# Editing a minibinder against a CopY family transcriptional regulator

Target, a CopY family transcriptional regulator: MRTGGGSSGLGDLESAVMQILWASPTPLSVREVHASLTERELAYTTVMTVLDRLAKKGLADRQREGRAWRYTARASREELTAQVLRTTLGGLAPADRTAALLHFLGESSPGERDELRAALDALERDSD

Starting binder: ESFDDALIKAAGMSEEEGIKYLVDWLKENEPEDFEFEDVDEDEIISTLASYFRDHLPELRALL

Predicted structure:
Amino acid sequence: MRTGGGSSGLGDLESAVMQILWASPTPLSVREVHASLTERELAYTTVMTVLDRLAKKGLADRQREGRAWRYTARASREELTAQVLRTTLGGLAPADRTAALLHFLGESSPGERDELRAALDALERDSD
Amino acid sequence: ESFDDALIKAAGMSEEEGIKYLVDWLKENEPEDFEFEDVDEDEIISTLASYFRDHLPELRALL
């Protein structure tokens, strides 16, 4: 069974909604998000539940402004990417996780490896 | 008039009446949601009902 047919651990719609939230300088209502998905034929209730699900996952903040609820992106793109990686790897036995990481790193460009090495070095300096 | 206003108003009703109120709101304000070629009205109603029930304690605290 394939699990990632174009998805990064989020459904296509969840990803589209996060893009809208990341692009917005202000918190958005369900209606504003729904209106921003103009190229999709989506029920209002579908957008409503996707935003609620994102908030329950900690990817969006649901906040009240008077009598209205608004949503902002809580997770940065980097945090979302890390969460997707953890979820994907967490679905594997430990030995399979190591093998997948080695395969990924073996296909990395030299520039990507340099970036990862630098990031790891920075983490080790900040830890402990 | 907003969906959020409708939610708060519905929370002052019985659960069954509140769900019906929200369905009516949606039919008036988002009639395209009920184009049944691709969407089952019962699924829309079920989704709305689940959302309302899940948030009802929070909504009632605002009354």

All structures and outcomes here are computed predictions, with no experimental confirmation.

## Tyrosine 51 to phenylalanine

Does changing the binder's tyrosine 51 to phenylalanine damage the interface? Yes, predicted binding suffers greatly, so the starting design remains the reference, the best design so far.

Both rings rest against target Met48 and Asp52. Elsewhere, binder His55 gains a hydrogen bond to target Arg62, while binder Glu58 stops packing against target Trp69. These shifts do not clearly explain so large a loss.

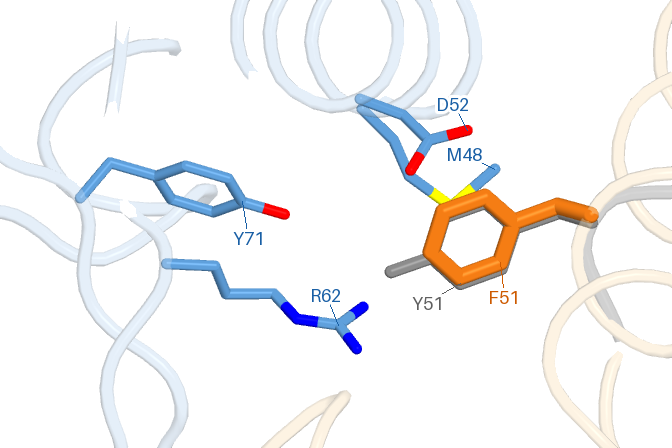
Tyrosine 51 (gray) to phenylalanine (orange), with target Met48, Asp52, Arg62 and Tyr71 in blue. Throughout, dashed lines are the polar contacts of just the one model drawn; a bond that most other predictions lack is treated as absent in the text.

## Glutamate 58 to aspartate

Would changing glutamate 58 to aspartate raise or lower binding? The prediction is a steep drop, and the reference stands.

Glu58, in the binder's fourth helix, forms a salt bridge with target Arg62 and both hydrogen-bonds to and packs against target Trp69. The variant cannot be placed reliably on the target. Aspartate keeps the charge but is one carbon shorter, suggesting that reach matters.

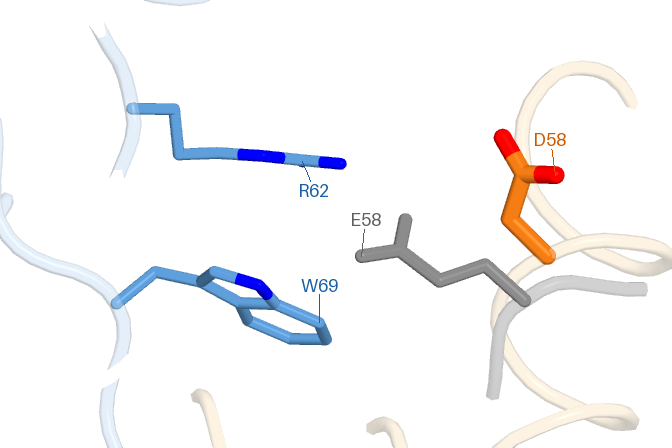
Glutamate 58 to aspartate, with target Arg62 and Trp69.

## Aspartate 38 to asparagine

Is a design changing aspartate 38 to asparagine likely to gain or lose affinity? It is predicted to gain, and becomes the reference.

Neither side chain at this loop position touches the target consistently, so contacts do not explain the gain. Removing a charge from a very acidic stretch of the binder may ease repulsion.

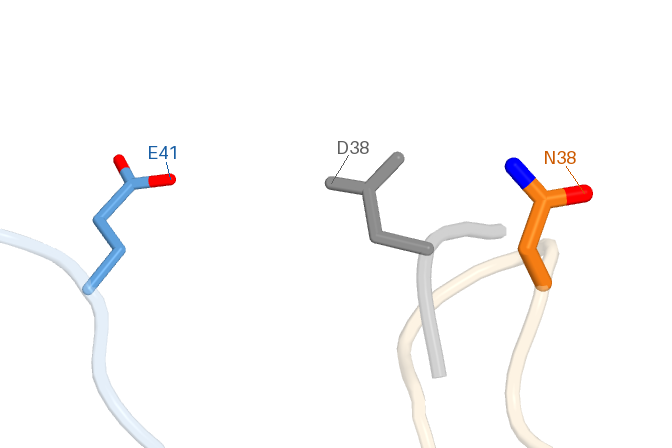
Aspartate 38 to asparagine, with target Glu41.

## Leucine 48 to aspartate

Does changing leucine 48 to aspartate make the binder hold on more tightly? Seemingly not; its modelled grip loosens sharply, and the edit is dropped.

Binder Leu48, in the fourth helix, lies against target Thr45 and Met48. With aspartate, no dependable bound arrangement emerges. Burying a charge against this largely nonpolar patch is probably costly.

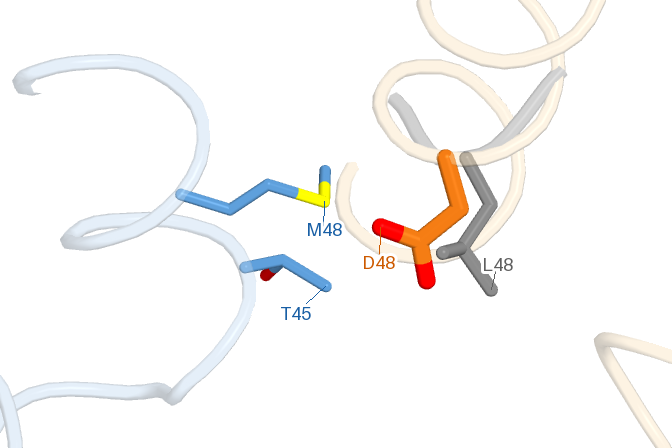
Leucine 48 to aspartate, overlaid on the reference pose, with target Thr45 and Met48.

## Phenylalanine 36 to lysine

Should we expect phenylalanine 36 to lysine to leave binding intact or change it? Predicted binding changes for the better, making this the new reference.

In the binder's loop, Phe36 only grazes target Glu41, whereas Lys36 hydrogen-bonds to that residue's backbone. A flexible, positive donor plausibly suits this acidic spot better than an aromatic ring.

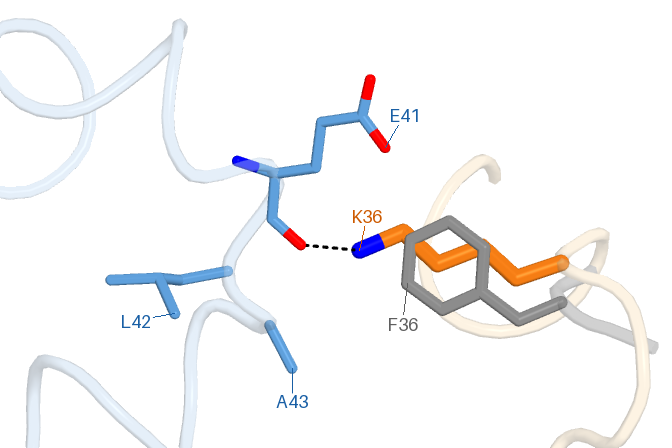
Phenylalanine 36 to lysine, with target Glu41, Leu42 and Ala43.

## Phenylalanine 3 to tryptophan and aspartate 4 to lysine

What are phenylalanine 3 to tryptophan and aspartate 4 to lysine likely to do to binding? They are predicted to diminish it greatly, and neither is kept.

In the binder's first helix, Phe3 sits against target Tyr44 and Met48. Binder Asp4 contacts target Ala68 and Trp69 and hydrogen-bonds to the latter's backbone. The variant's placement is uncertain. Tryptophan may crowd the site, and lysine's side chain cannot accept a hydrogen bond, but either edit could be responsible.

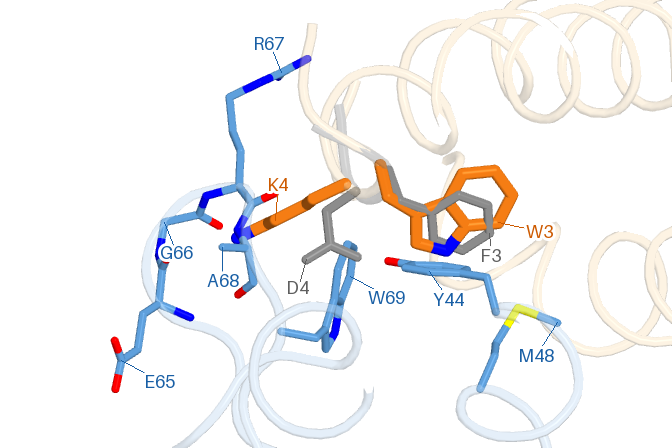
Phenylalanine 3 to tryptophan and aspartate 4 to lysine, overlaid on the reference pose, with target residues including Tyr44, Met48, Ala68 and Trp69.

## Valine 39 to proline and threonine 47 to aspartate

Do valine 39 to proline and threonine 47 to aspartate damage the interface? No, predicted binding benefits, and both enter the reference.

The binder's loop residue Val39 has no stable target contact, but Pro39 meets target Ala43 and may stiffen the loop. In the fourth helix, Thr47 packs against target Thr45, while Asp47 only brushes target Thr45, Met48 and Thr49. Binder Tyr51 also gains a hydrogen bond to target Arg62. Neither edit can be credited alone.

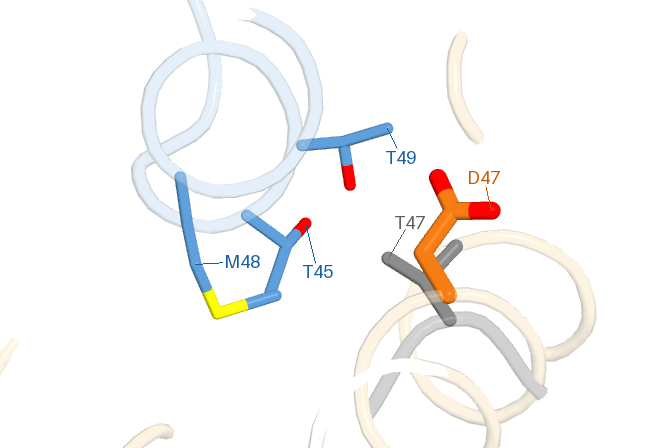
Threonine 47 to aspartate, with target Thr45, Met48 and Thr49.

## Serine 50 to lysine

Would serine 50 to lysine raise or lower binding? Neither; predicted binding is about the same, and the reference stays.

Ser50, in the binder's fourth helix, makes no lasting target contact. Lysine brings a positive charge near target Lys56, but may be flexible enough to limit the repulsion.

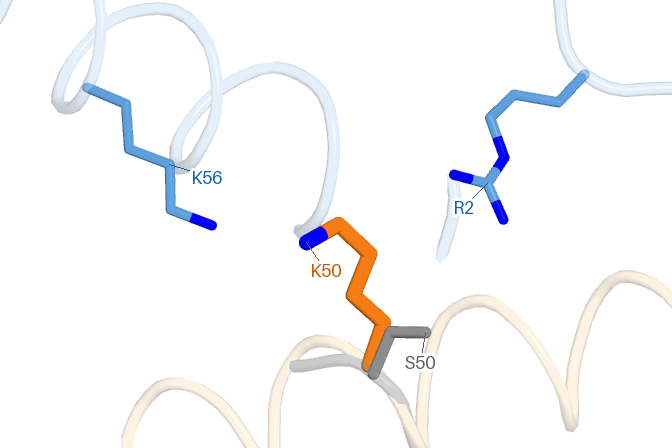
Serine 50 to lysine, with target Arg2 and Lys56.

## Histidine 55 to asparagine

Is affinity likely to rise or fall with histidine 55 to asparagine? It is predicted to fall a long way, so histidine stays.

His55, in the binder's fourth helix, hydrogen-bonds to target Asp52 and leans on target Arg62. Asparagine only hydrogen-bonds to Arg62. Binder Asp4 and Ile8 also lose their packing with target Trp69, as does binder Leu26 with target Tyr44, suggesting that histidine helps seat the whole binder.

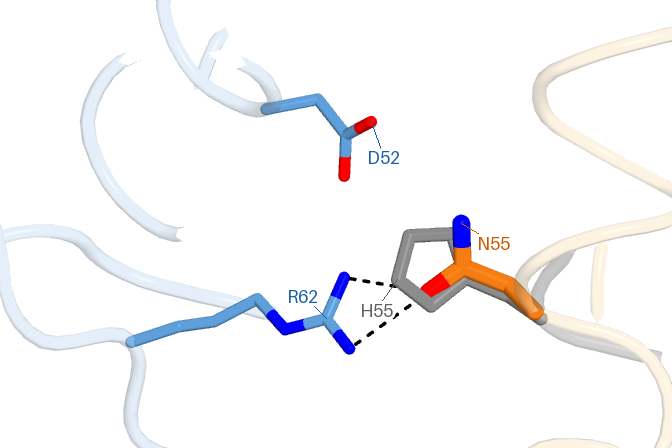
Histidine 55 to asparagine, with target Asp52 and Arg62.

## Aspartate 40 to serine and tyrosine 51 to phenylalanine

Do aspartate 40 to serine and tyrosine 51 to phenylalanine tighten the binder's hold? Seemingly not; its modelled grip stays similar, and neither is adopted.

Binder loop position 40 has no regular target partner either way. Phe51 keeps the packing with target Met48 and Asp52 but loses tyrosine's hydrogen bond to target Arg62. The contacts do not explain why phenylalanine is tolerated here and not in the starting design.

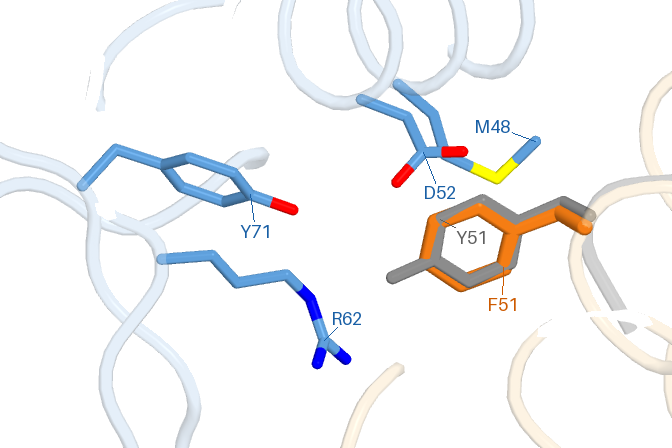
Tyrosine 51 to phenylalanine, with target Met48, Asp52, Arg62 and Tyr71.

## Serine 50 to lysine and tyrosine 51 to phenylalanine

Should serine 50 to lysine with tyrosine 51 to phenylalanine leave binding intact? Predicted binding changes for the worse, and the reference stands.

Binder Lys50 again approaches target Lys56, while Phe51 loses the bond to target Arg62 and adds contact with target Trp69. Binder His55 shifts its packing from Arg62 to Trp69, binder Asp4 and Ile8 lose theirs with Trp69, and binder Leu26 reaches target Thr45. Two changes tolerated in other designs may together unsettle the fit.

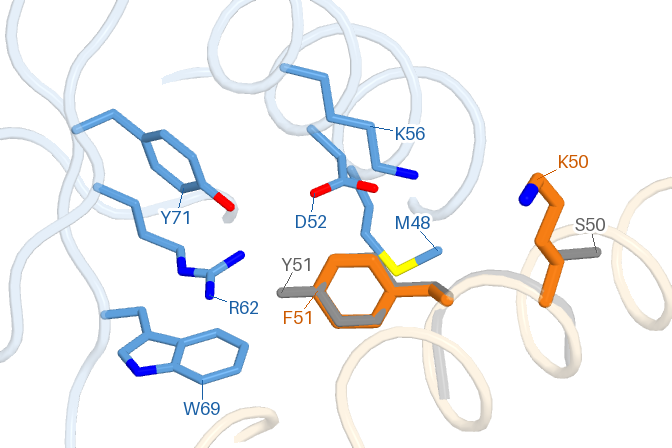
Serine 50 to lysine and tyrosine 51 to phenylalanine, with target residues including Met48, Asp52, Lys56, Arg62 and Trp69.

## Leucine 48 to phenylalanine

What is leucine 48 to phenylalanine likely to do to binding? It is predicted to weaken it severely, and is discarded.

In this reference, binder Leu48 only skims target Thr45 and Met48. Phenylalanine packs against Thr45, as binder Phe3 and Leu26 now do, and Leu26 leaves target Tyr44. The bulkier ring may displace its neighbours, so being nonpolar seems insufficient.

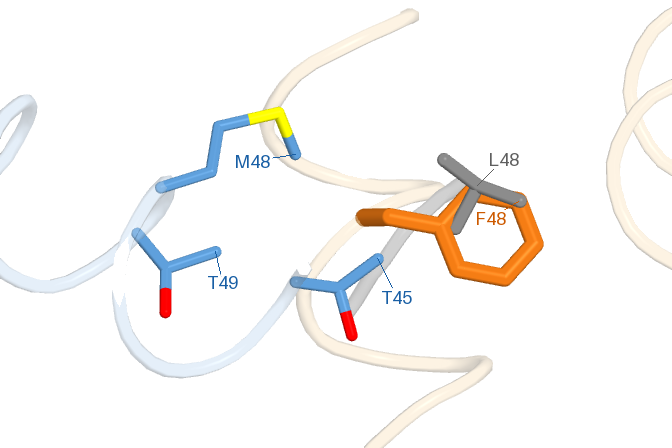
Leucine 48 to phenylalanine, with target Thr45, Met48 and Thr49.

## Aspartate 24 to asparagine

Does aspartate 24 to asparagine harm the interface? No, predicted binding roughly holds, and the reference is unchanged.

Neither residue at this position in the binder's second helix engages the target steadily, which probably explains why its charge matters little.

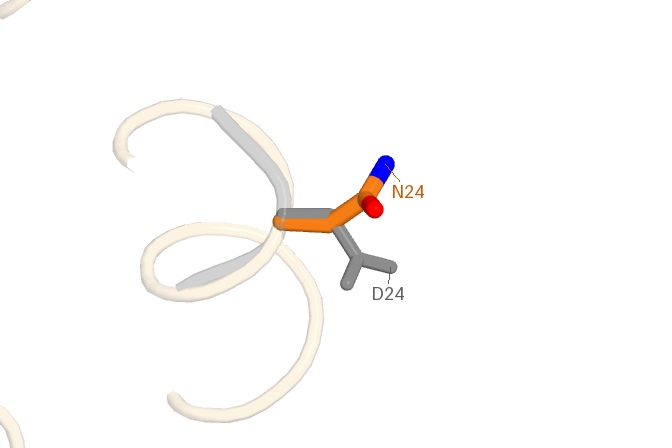
Aspartate 24 to asparagine, with no target residue close enough to draw.

## Leucine 48 to asparagine

Would leucine 48 to asparagine raise or lower binding? It is expected to lower it greatly, so leucine stays.

Although binder Leu48 touches target Thr45 and Met48 only lightly, the variant finds no convincing placement. Even an uncharged polar residue fares badly, perhaps because leucine also supports the binder's own packing.

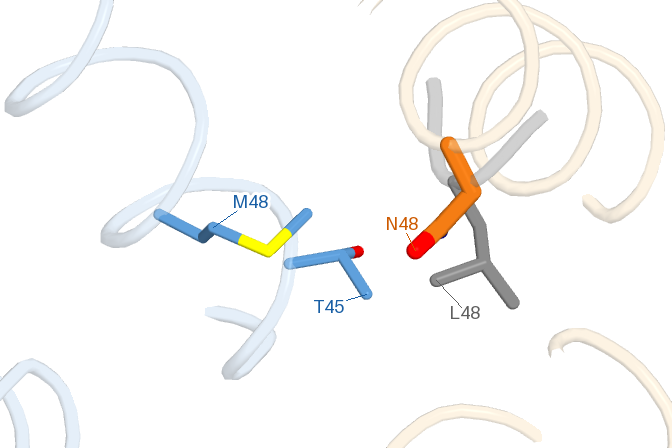
Leucine 48 to asparagine, with target Thr45 and Met48.

## Aspartate 24 to asparagine and tyrosine 51 to phenylalanine

Does the binder hold tighter with aspartate 24 to asparagine and tyrosine 51 to phenylalanine? Apparently not; its computed grip is much the same, and neither edit is retained.

Binder Asn24 has no consistent target contact. Phe51 still lies against target Met48 and Asp52, so the lost hydrogen bond to target Arg62 seems dispensable here.

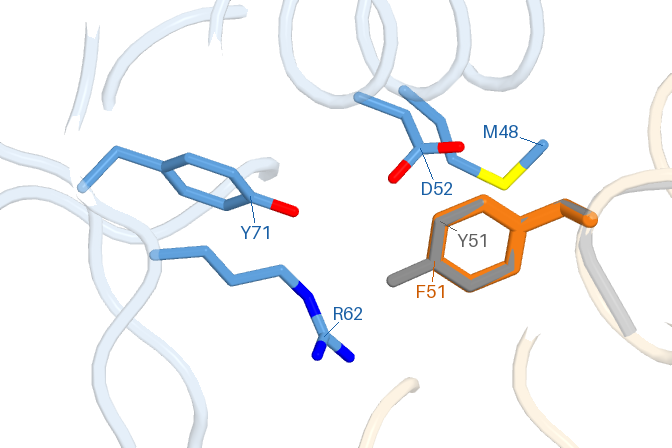
Tyrosine 51 to phenylalanine, with target Met48, Asp52, Arg62 and Tyr71.

## Phenylalanine 3 to leucine and leucine 62 to alanine

Should phenylalanine 3 to leucine with leucine 62 to alanine preserve binding or change it? Predicted binding worsens, and both are dropped.

Binder Leu3 keeps phenylalanine's contact with target Tyr44 but not Met48. Near the binder's end, Leu62 packs against target Arg64 and Trp69, whereas alanine scarcely reaches them or target Arg67. Binder Leu26 also trades target Tyr44 for Thr45. Both smaller side chains probably cover less surface, but their effects cannot be separated.

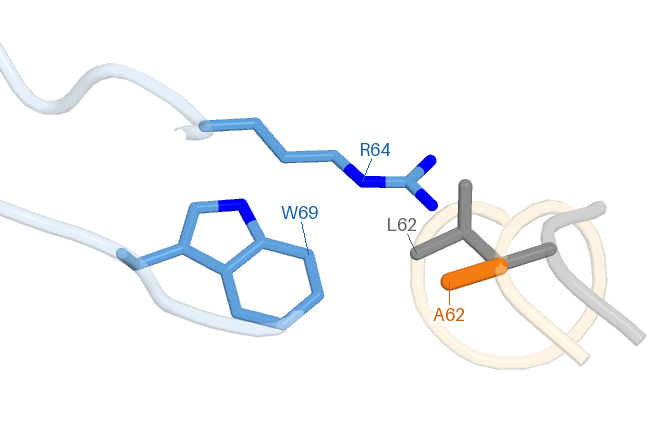
Leucine 62 to alanine, with target Arg64 and Trp69.

## The final design and what the target wants

The best design carries phenylalanine 36 to lysine, aspartate 38 to asparagine, valine 39 to proline and threonine 47 to aspartate. Its interface is confidently modelled, and it is predicted to bind far better than the starting binder.

Final binder: ESFDDALIKAAGMSEEEGIKYLVDWLKENEPEDFEKENPDEDEIISDLASYFRDHLPELRALL

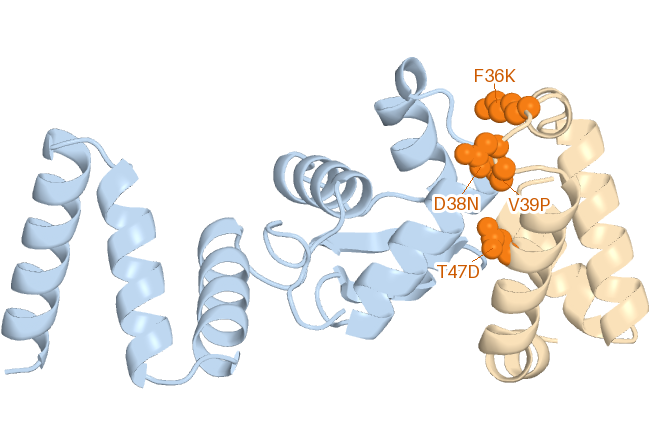
The final complex, with the target pale blue, the binder pale orange and the changed side chains as orange spheres.

The predictions favor nonpolar cover on two target patches: binder Phe3, Leu26 and an aromatic ring at 51 around target Tyr44 and Met48, and binder Ile8, Leu59 and Leu62 around target Trp69. Tyrosine is the safer ring at 51, since tolerance of phenylalanine depends on the surrounding sequence. Binder position 48 favors leucine over the charged, polar and bulkier replacements tried.

Among polar contacts, the predictions favor binder Glu58 reaching target Arg62 and Trp69, and binder His55 bridging target Asp52 and Arg62. Binder Asp5, Glu30 and Asp54, never varied, pair with target Arg67, Arg31 and Lys56 respectively, while binder Asp4 and Asp33 bond to the target's backbone.

Every predicted gain involves the binder's loop, which favors Lys36, Asn38 and Pro39, the last tested only alongside Asp47. That edge looks the most promising place to edit, while shortening, enlarging or reversing the charge of the central contact residues looks best avoided.